Changing a nanobody against a TnsA endonuclease domain protein

The target was a TnsA endonuclease N-terminal domain-containing protein from Vibrionaceae.

Target sequence: MYVRNLRKPSANKNVYKFVSAKNGCTIMCESSLEYDCCYHLEYSDDVVSYCSQPKGYKYTFNGVSHSYTPDFYVVYRDGSTGFIEVKPLKMTFEPGFKEIFRCMQAEAHNLNTQLILVTDRQIRNGIYLENLKLVNRYSGCIENTCLVEKVWFMLNQYVSVCVKQLSQALNISVGDVLATVFRLVSLGRAKTKLDMKIDESTLISVA

Starting nanobody, numbered sequentially along the chain: QVQLVESGGGLVQPGRSLRLSCAASGYILFLRGVAWYRQAPGKQRELVASIRIGGSADYADSVKGRFTISRDNGKNTVYLQMNSLKPEDTAVYYCNVRNSDYWGQGTQVTVSS

Predicted complex (target, then binder):
Amino acid sequence: MYVRNLRKPSANKNVYKFVSAKNGCTIMCESSLEYDCCYHLEYSDDVVSYCSQPKGYKYTFNGVSHSYTPDFYVVYRDGSTGFIEVKPLKMTFEPGFKEIFRCMQAEAHNLNTQLILVTDRQIRNGIYLENLKLVNRYSGCIENTCLVEKVWFMLNQYVSVCVKQLSQALNISVGDVLATVFRLVSLGRAKTKLDMKIDESTLISVA
Amino acid sequence: QVQLVESGGGLVQPGRSLRLSCAASGYILFLRGVAWYRQAPGKQRELVASIRIGGSADYADSVKGRFTISRDNGKNTVYLQMNSLKPEDTAVYYCNVRNSDYWGQGTQVTVSS
């Protein structure tokens, strides 16, 4: 009955794998919070590319040099870059954190980049993250590429149209419309409000 | 649901300073650019300042050198520091997530002697 695997071997601690279409590779994450952050990076129009466990840098604190490896390195559409440190908000209140993080940020600035603190309050933001996970779930090839183009064509004919209207006009299930819409959103060809539950009344428009 | 709440407006004398805040909930500010717009009575809404996700900022010519946009990602908040205020800066100030329909309800800034 019992399984022995309570502790992982120390050789490899990457327990979360995010398959990234944007980067054309698998992003290896060491925590579920970092994994959830990947959804936000993957579907941001302002992020061109990102990687986990980038080459780090050294910073000085109280006269001592320390090595630091950020959680992500990001290239943005405007040509700027940034390192990201992912941390539960509670941990940022620990004594000394702000002082050390400020030194890390100062050194990133000296390297002509930045270090951005990102917390669970921003990453695990309810329905928005849930919708990104749905977008990601349907980002692969769906069964009917013809349907994808039919839905896309209809989106181009209107300022906006709801899922139910698409279902009725094309004589297909709401479920098939939703899957197709999520695929189109993942491709950047359609948009919808991701901060609300997505259902048959949801309005869709061309991106 | 996404909410953007502006604060920090008020009535001030010319030459003084104000700091506006835009606090966001239900959304991620660190992955989108944010902008401040203003609208004076009888005029169209105009861009004042924007900050890109990478941290670079742009300003309208009328506010360059006087206004500074910044953000605090840990608090999910964007700021507009407004120094050397002039009567022509009088307006309702709005924050907006760039390339989106997410807007705050605005905060009034009035500069008069």
């Amino acid at each position: 009955m019992y399984v022995r695997n309570l502790r992982k071997p120390s050789a490899n601690k990457n327990v979360y794998k995010f398959v990234s279409a944007k980067n054309g590779c698998t992003i290896m994450c060491e925590s579920s919070l970092e994994y959830d952050c990947c959804y936000h990076l993957e579907y941001s129009d302002d992020v061109v590319s990102y990687c986990s466990q980038p080459k780090g840098y050294k910073y000085t604190f109280n006269g001592v040099s320390h090595s630091y490896t950020p959680d992500f390195y990001v290239v943005y559409r405007d040509g700027s870059t940034g390192f990201i440190e992912v941390k539960p908000l509670k941990m940022t209140f620990e004594p000394g954190f702000k002082e050390i993080f400020r030194c890390m940020q100062a050194e990133a600035h000296n390297l002509n980049t930045q270090l951005i603190l990102v917390t669970d309050r921003q990453i695990r933001n309810g329905i928005y993250l849930e919708n990104l996970k749905l977008v990601n779930r349907y980002s692969g090839c769906i069964e009917n590429t013809c349907l994808v183009e039919k839905v896309w064509f209809m989106l181009n004919q209107y300022v906006s149209v709801c899922v139910k209207q698409l279902s009725q006009a094309l004589n297909i299930s709401v479920g098939d419309v939703l899957a197709t819409v999520f695929r189109l959103v993942s491709l950047g060809r359609a948009k919808t409000k991701l901060d609300m539950k997505i259902d048959e009344s949801t309005l869709i428009s061309v991106a | 649901q996404v909410q953007l709440v502006e604060s920090g407006g008020g009535l001030v004398q010319p030459g003084r300073s104000l700091r506006l805040s835009c606090a966001a909930s239900g959304y991620i500010l660190f992955l989108r650019g944010v902008a401040w717009y203003r609208q004076a009575p009888g005029k169209q809404r105009e861009l004042v300042a924007s900050i890109r996700i990478g941290g670079s900022a742009d300003y309208a010519d009328s506010v360059k050198g006087r206004f500074t946009i910044s953000r605090d990602n840990g608090k999910n908040t964007v700021y507009l520091q407004m120094n050397s205020l002039k009567p022509e800066d009088t307006a309702v100030y709005y924050c907006n997530v760039r390339n989106s329909d997410y807007w705050g309800q605005g905060t009034q800034v009035t500069v008069s002697s």

All structures and outcomes here were computed predictions, untested by experiment.

The first mutant carried G55F and Y102F, and its predicted affinity decreased. Binder Tyr102, in CDR3, had hydrogen-bonded to target Asp195, while Gly55, in CDR2, had grazed target Gln114. Phenylalanine lacks tyrosine's hydroxyl, which may have mattered, but the mutant had no reliable pose to inspect.

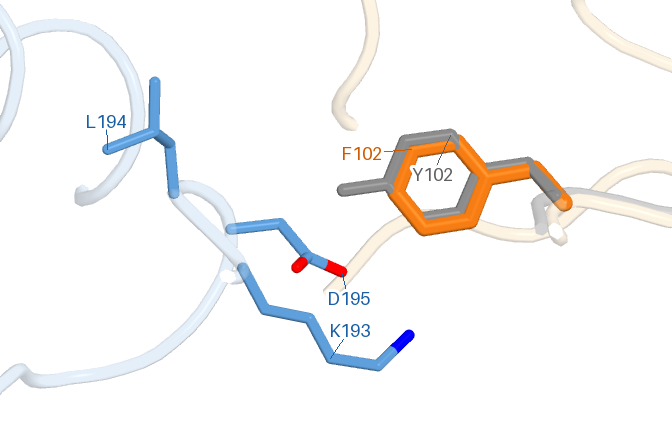
Y102F overlaid on the earlier pose, with the old side chain gray, the new one orange, and target Lys193, Leu194 and Asp195 blue. The close-ups each come from a single predicted structure, whose polar contacts are dashed; only those that persist from model to model count as bonds in the text.

Y27N with G55K was predicted to bind more weakly than the start, which was kept. Binder Tyr27, in CDR1, had rested against target Tyr128, and a small, polar asparagine would plausibly cover that ring less well. The new complex was too uncertain to confirm this.

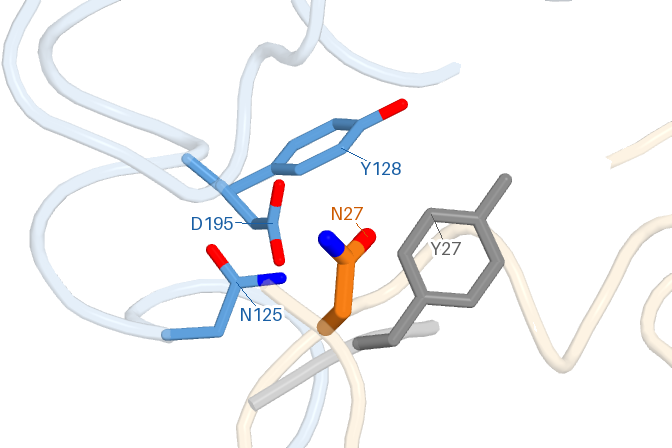
Y27N overlaid on the earlier pose, near target Asn125, Tyr128 and Asp195.

With I28P and R32K, both in CDR1, predicted affinity increased greatly. Pro28 kept isoleucine's contacts with target His40 and Gln122 and added Tyr128. Lys32 formed a salt bridge with target Asp46, which arginine had only brushed, and binder Leu31 gained contact with target Ser44. A stiffer loop, better charge pairing or both may have helped. This became the best design so far.

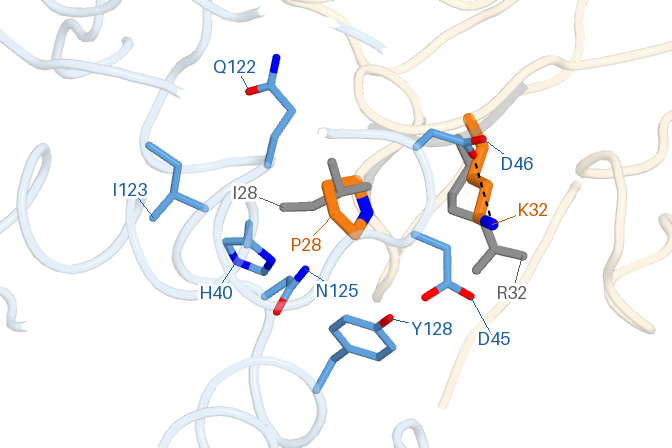
I28P and R32K with target His40, Asp46, Gln122 and Tyr128.

Y27R with L31F was far inferior by the score and was dropped. Binder Tyr27 had lain against target Tyr128, and Leu31 against target His40 and Ser44. No dependable pose emerged, so lost aromatic packing at 27 and crowding at 31 remained guesses.

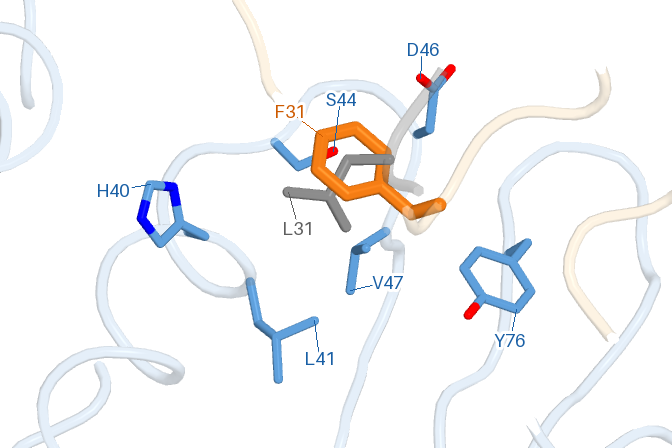
L31F among target His40, Leu41, Ser44 and Val47.

The CDR2 replacements R52S and I53P increased predicted affinity. Local contacts did little to explain it: Ser52 still skimmed target Asp78, and Pro53 kept the packing against target Tyr76 and the backbone hydrogen bond to Gln114. The shifts came in CDR1, suggesting that the loops had settled differently. The backbones of binder Gly26 and Phe30 gained hydrogen bonds to target Asn125 and Tyr76, respectively. Phe30 also traded target Gln122 for Leu41, and Pro28 left target Tyr128. Both replacements were carried forward.

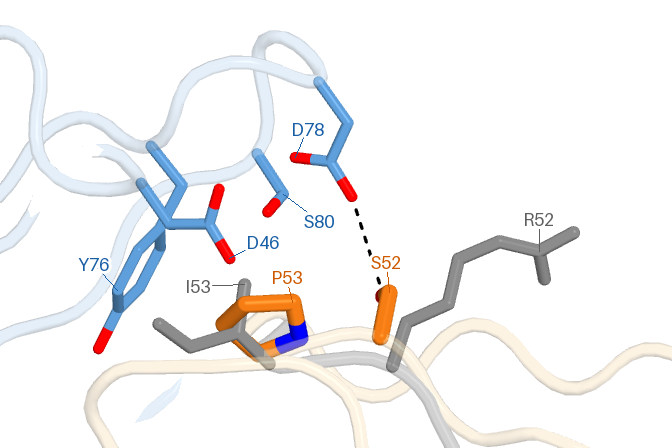
I53P and R52S beside target Asp46, Tyr76, Asp78 and Ser80.

The mutant with L31P and S100T was predicted to bind much more weakly and was set aside. Pro31 kept leucine's partners and added target Leu41, Val47 and a backbone hydrogen bond to Ser44. Binder position 100 made no lasting contact either way. However, binder Gly26, Phe30 and Pro53 lost their backbone hydrogen bonds to the target, perhaps outweighing the extra packing.

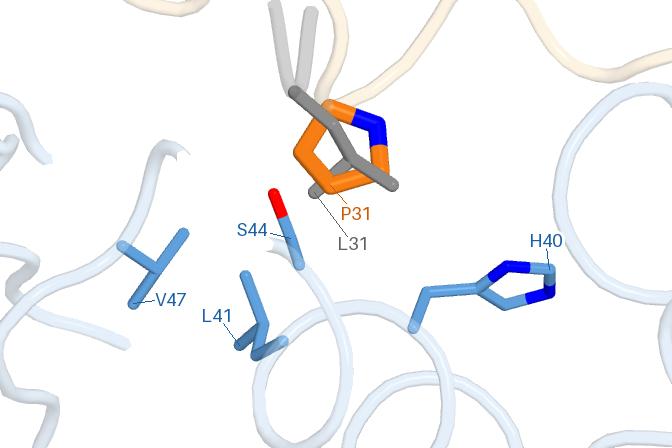
L31P with target His40, Leu41, Ser44 and Val47.

Next came P28V, F30Y, S52A and P53T, and predicted affinity decreased sharply. Binder Phe30 had sat among target Leu41, Ile84, Ile116 and Val118, a nonpolar patch where a hydroxyl could be costly to bury. Removing both prolines may also have loosened the loops. Without a trustworthy pose, the cause stayed open.

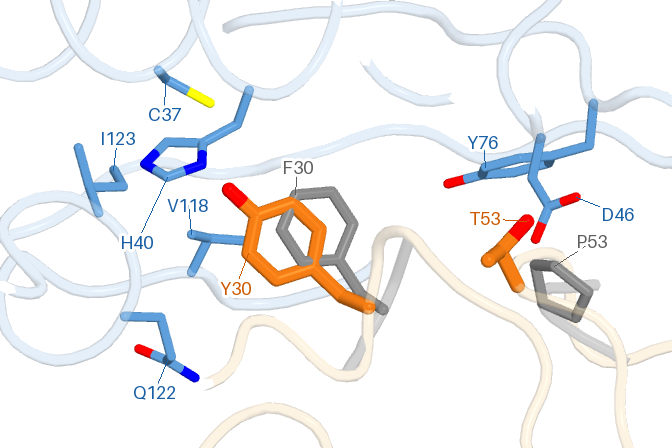
F30Y and P53T near target Cys37, His40, Tyr76 and Val118.

P28A, K32T, S52T and G54Y together were far inferior by the score. Binder Lys32 had formed salt bridges with target Asp45 and Asp46, which neutral threonine cannot make. Gly54 had hydrogen-bonded through its backbone to target Ser80, possibly leaving little room for a ring. The mutant could not be placed with confidence.

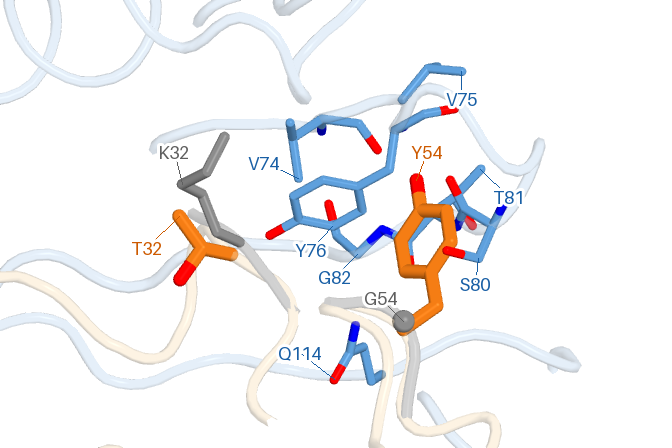
G54Y and K32T overlaid on the earlier pose, with target Tyr76, Ser80 and Gln114.

Combining P28I, L31I, K32R and S52R greatly decreased predicted affinity. Ile28 lost proline's hold on target His40 and Gln122, and Arg32 only grazed the target aspartates that lysine had paired with, so positive charge alone seemed insufficient. Ile31 gained target Leu41, and Arg52 formed a salt bridge with target Asp46, apparently without making up the loss. The best design so far stood.

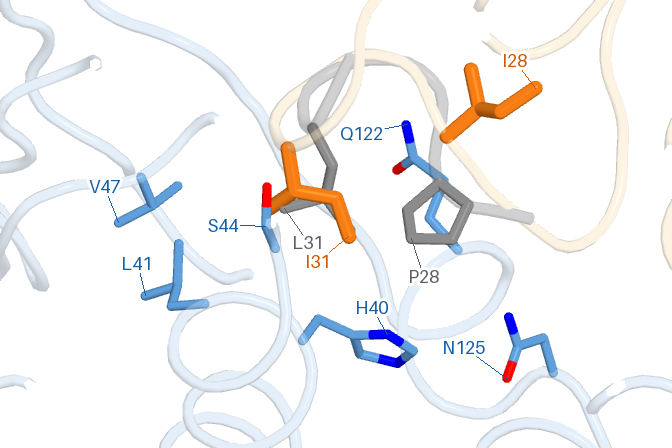
L31I and P28I with target His40, Leu41, Ser44 and Gln122.

A mutant carrying L29I, L31P, A57T and S100T was predicted to bind more tightly and became the best design so far. Pro31 kept leucine's packing against target His40 and Ser44 and added a backbone hydrogen bond to Ser44. Binder Phe30 gained target Cys37 and His40, and Pro28 regained target Tyr128, although binder Gly26, Phe30 and Gly54 lost backbone hydrogen bonds.

L31P and S100T had fared badly on the same parent, so the difference lay with L29I, A57T or both. Neither position touched the target steadily, which suggested an indirect effect on loop shape.

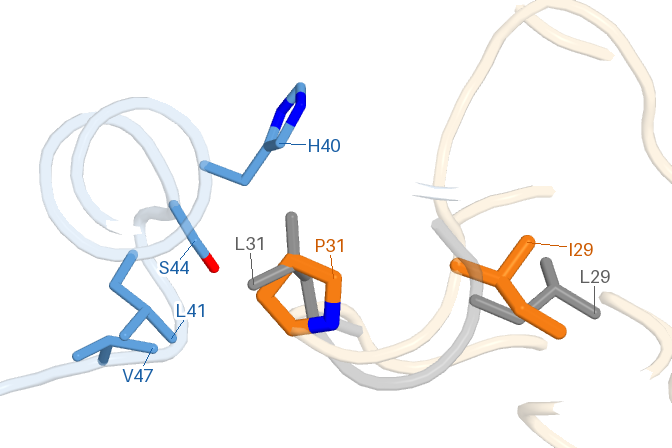
L31P and L29I with target His40, Leu41, Ser44 and Val47.

G26E with G54P was inferior by the score and was not kept. Glu26 stayed at the fringe, as glycine had, while Pro54 packed more closely against target Tyr76 and Gln114. Binder Lys32, however, lost its salt bridge to target Asp45, a possible reason for the decline.

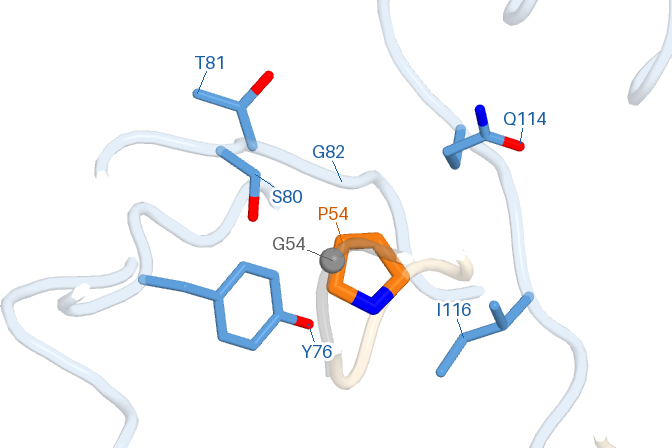
G54P near target Tyr76, Ser80 and Gln114.

With Y27W and F30Y, predicted affinity decreased steeply. Binder Tyr27 had leaned on target Tyr128, and Phe30 had been enclosed by target Cys37, His40, Leu41, Ile84, Ile116 and Val118. Both replacements were aromatic, yet no convincing pose resulted, hinting that size or polarity mattered too.

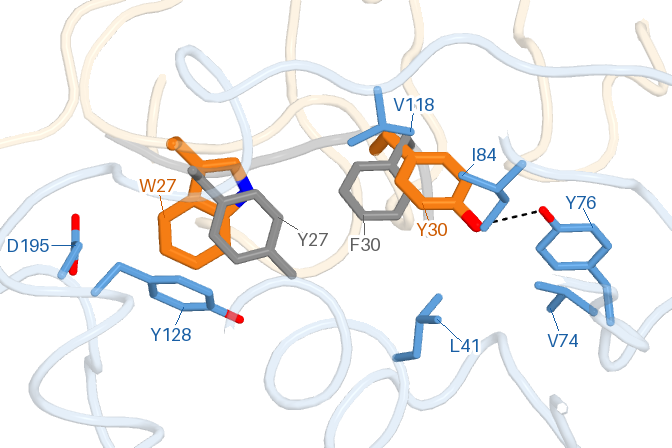
F30Y and Y27W with target Leu41, Ile84, Val118 and Tyr128.

Y27S, F30D, S52V and G55H gave a mutant predicted to bind far more weakly. Its pose was unresolved, but aspartate put a charge where binder Phe30 had filled a largely hydrophobic pocket. Ser27 offered no ring to target Tyr128, and Val52 lacked a hydroxyl for target Asp78, serine's hydrogen-bond partner. Any of these could have hurt.

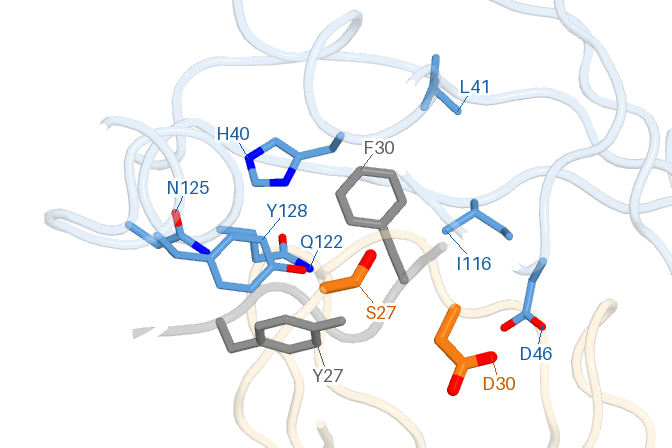
F30D and Y27S with target His40, Leu41, Ile116 and Tyr128.

The set S52R, P53A, G54L and Y102L was far inferior by the score. The nanobody adopted a different pose, with Arg52 forming salt bridges to target Asp46 and Asp78, and Leu54 meeting target Val118. Ala53 lost proline's contacts with target Asp46, Tyr76 and Gln114, and Leu102 left target Asp195. The new salt bridges apparently could not compensate.

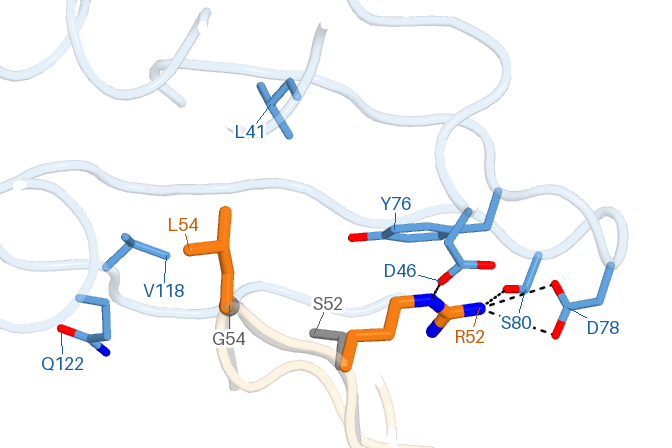
G54L and S52R, with the old binder overlaid on the new pose, near target Asp46, Asp78 and Val118.

P28E with K32T brought a large decrease in predicted affinity. Glu28 kept target Gln122 and reached Asn125, but gave up the His40 and Tyr128 rings. Thr32 lost the salt bridge to target Asp45. Making this loop more negative probably suited the target's aspartates poorly.

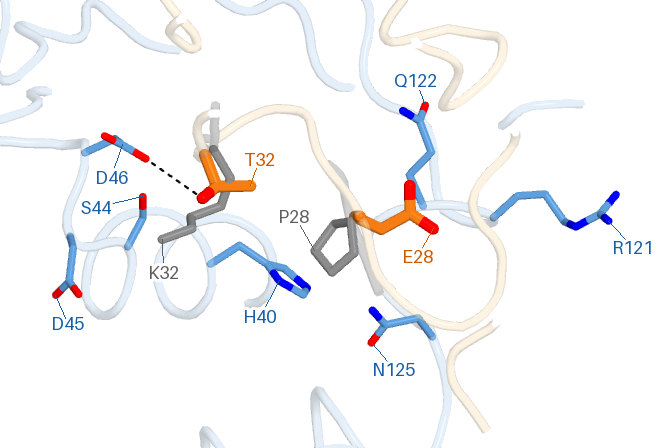
P28E and K32T with target His40, Asp45, Gln122 and Asn125.

With G26S, F30Y, G33A and S56G, the nanobody was predicted to bind much more weakly. Tyr30 hydrogen-bonded to target Tyr76 but lost Cys37, His40 and Leu41 on the pocket's helical side. Gly56 gave up serine's hydrogen bond to target Asp78, and binder Lys32 lost its salt bridge. Ser26 and Ala33 changed little locally, so the other losses seemed the likelier cause.

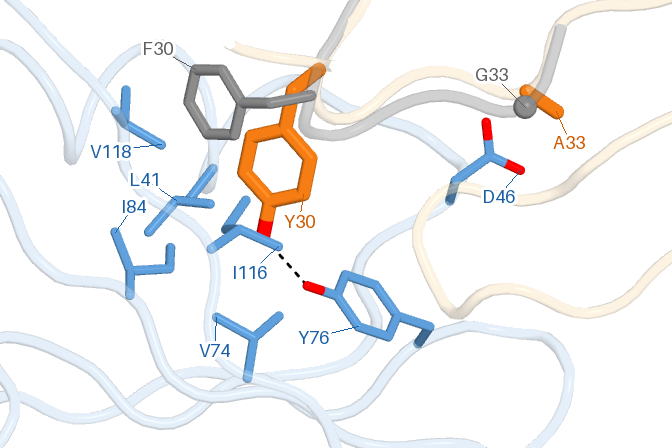
F30Y and G33A with target Leu41, Asp46, Tyr76 and Ile84.

The best design overall carried I28P, L29I, L31P, R32K, R52S, I53P, A57T and S100T. It was far superior to the start by the score, and its interface was predicted with confidence.

Final sequence: QVQLVESGGGLVQPGRSLRLSCAASGYPIFPKGVAWYRQAPGKQRELVASISPGGSTDYADSVKGRFTISRDNGKNTVYLQMNSLKPEDTAVYYCNVRNTDYWGQGTQVTVSS

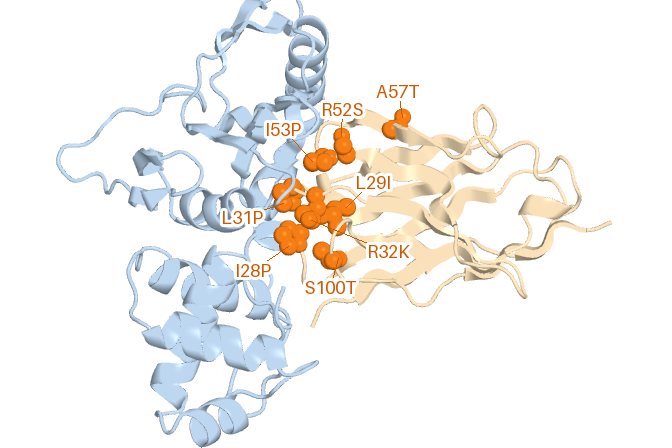
The final complex, with the target pale blue, the binder pale orange and the side chains that differ from the start as orange spheres.

So what did this target want? Replacements always came in groups, so preferences at single positions remained inferences. The predictions favored an interface centered on CDR1, with binder Phe30 filling the hydrophobic pocket and compact prolines at 28 and 31 against target His40. They also favored Tyr27 against target Tyr128, and lysine at 32 beside target Asp45 and Asp46. In CDR2, small serines at 52 and 56 hydrogen-bonded to target Asp78, and Pro53 rested on target Tyr76. Binder Val2 and Tyr102 added support at target Asp195.

The predictions disfavored mutants that put a hydroxyl or charge at binder position 30, replaced Tyr27 or Lys32, or gave up the glycines at 54 and 55. Extra contacts often failed to help when existing salt bridges or backbone hydrogen bonds were lost along the way.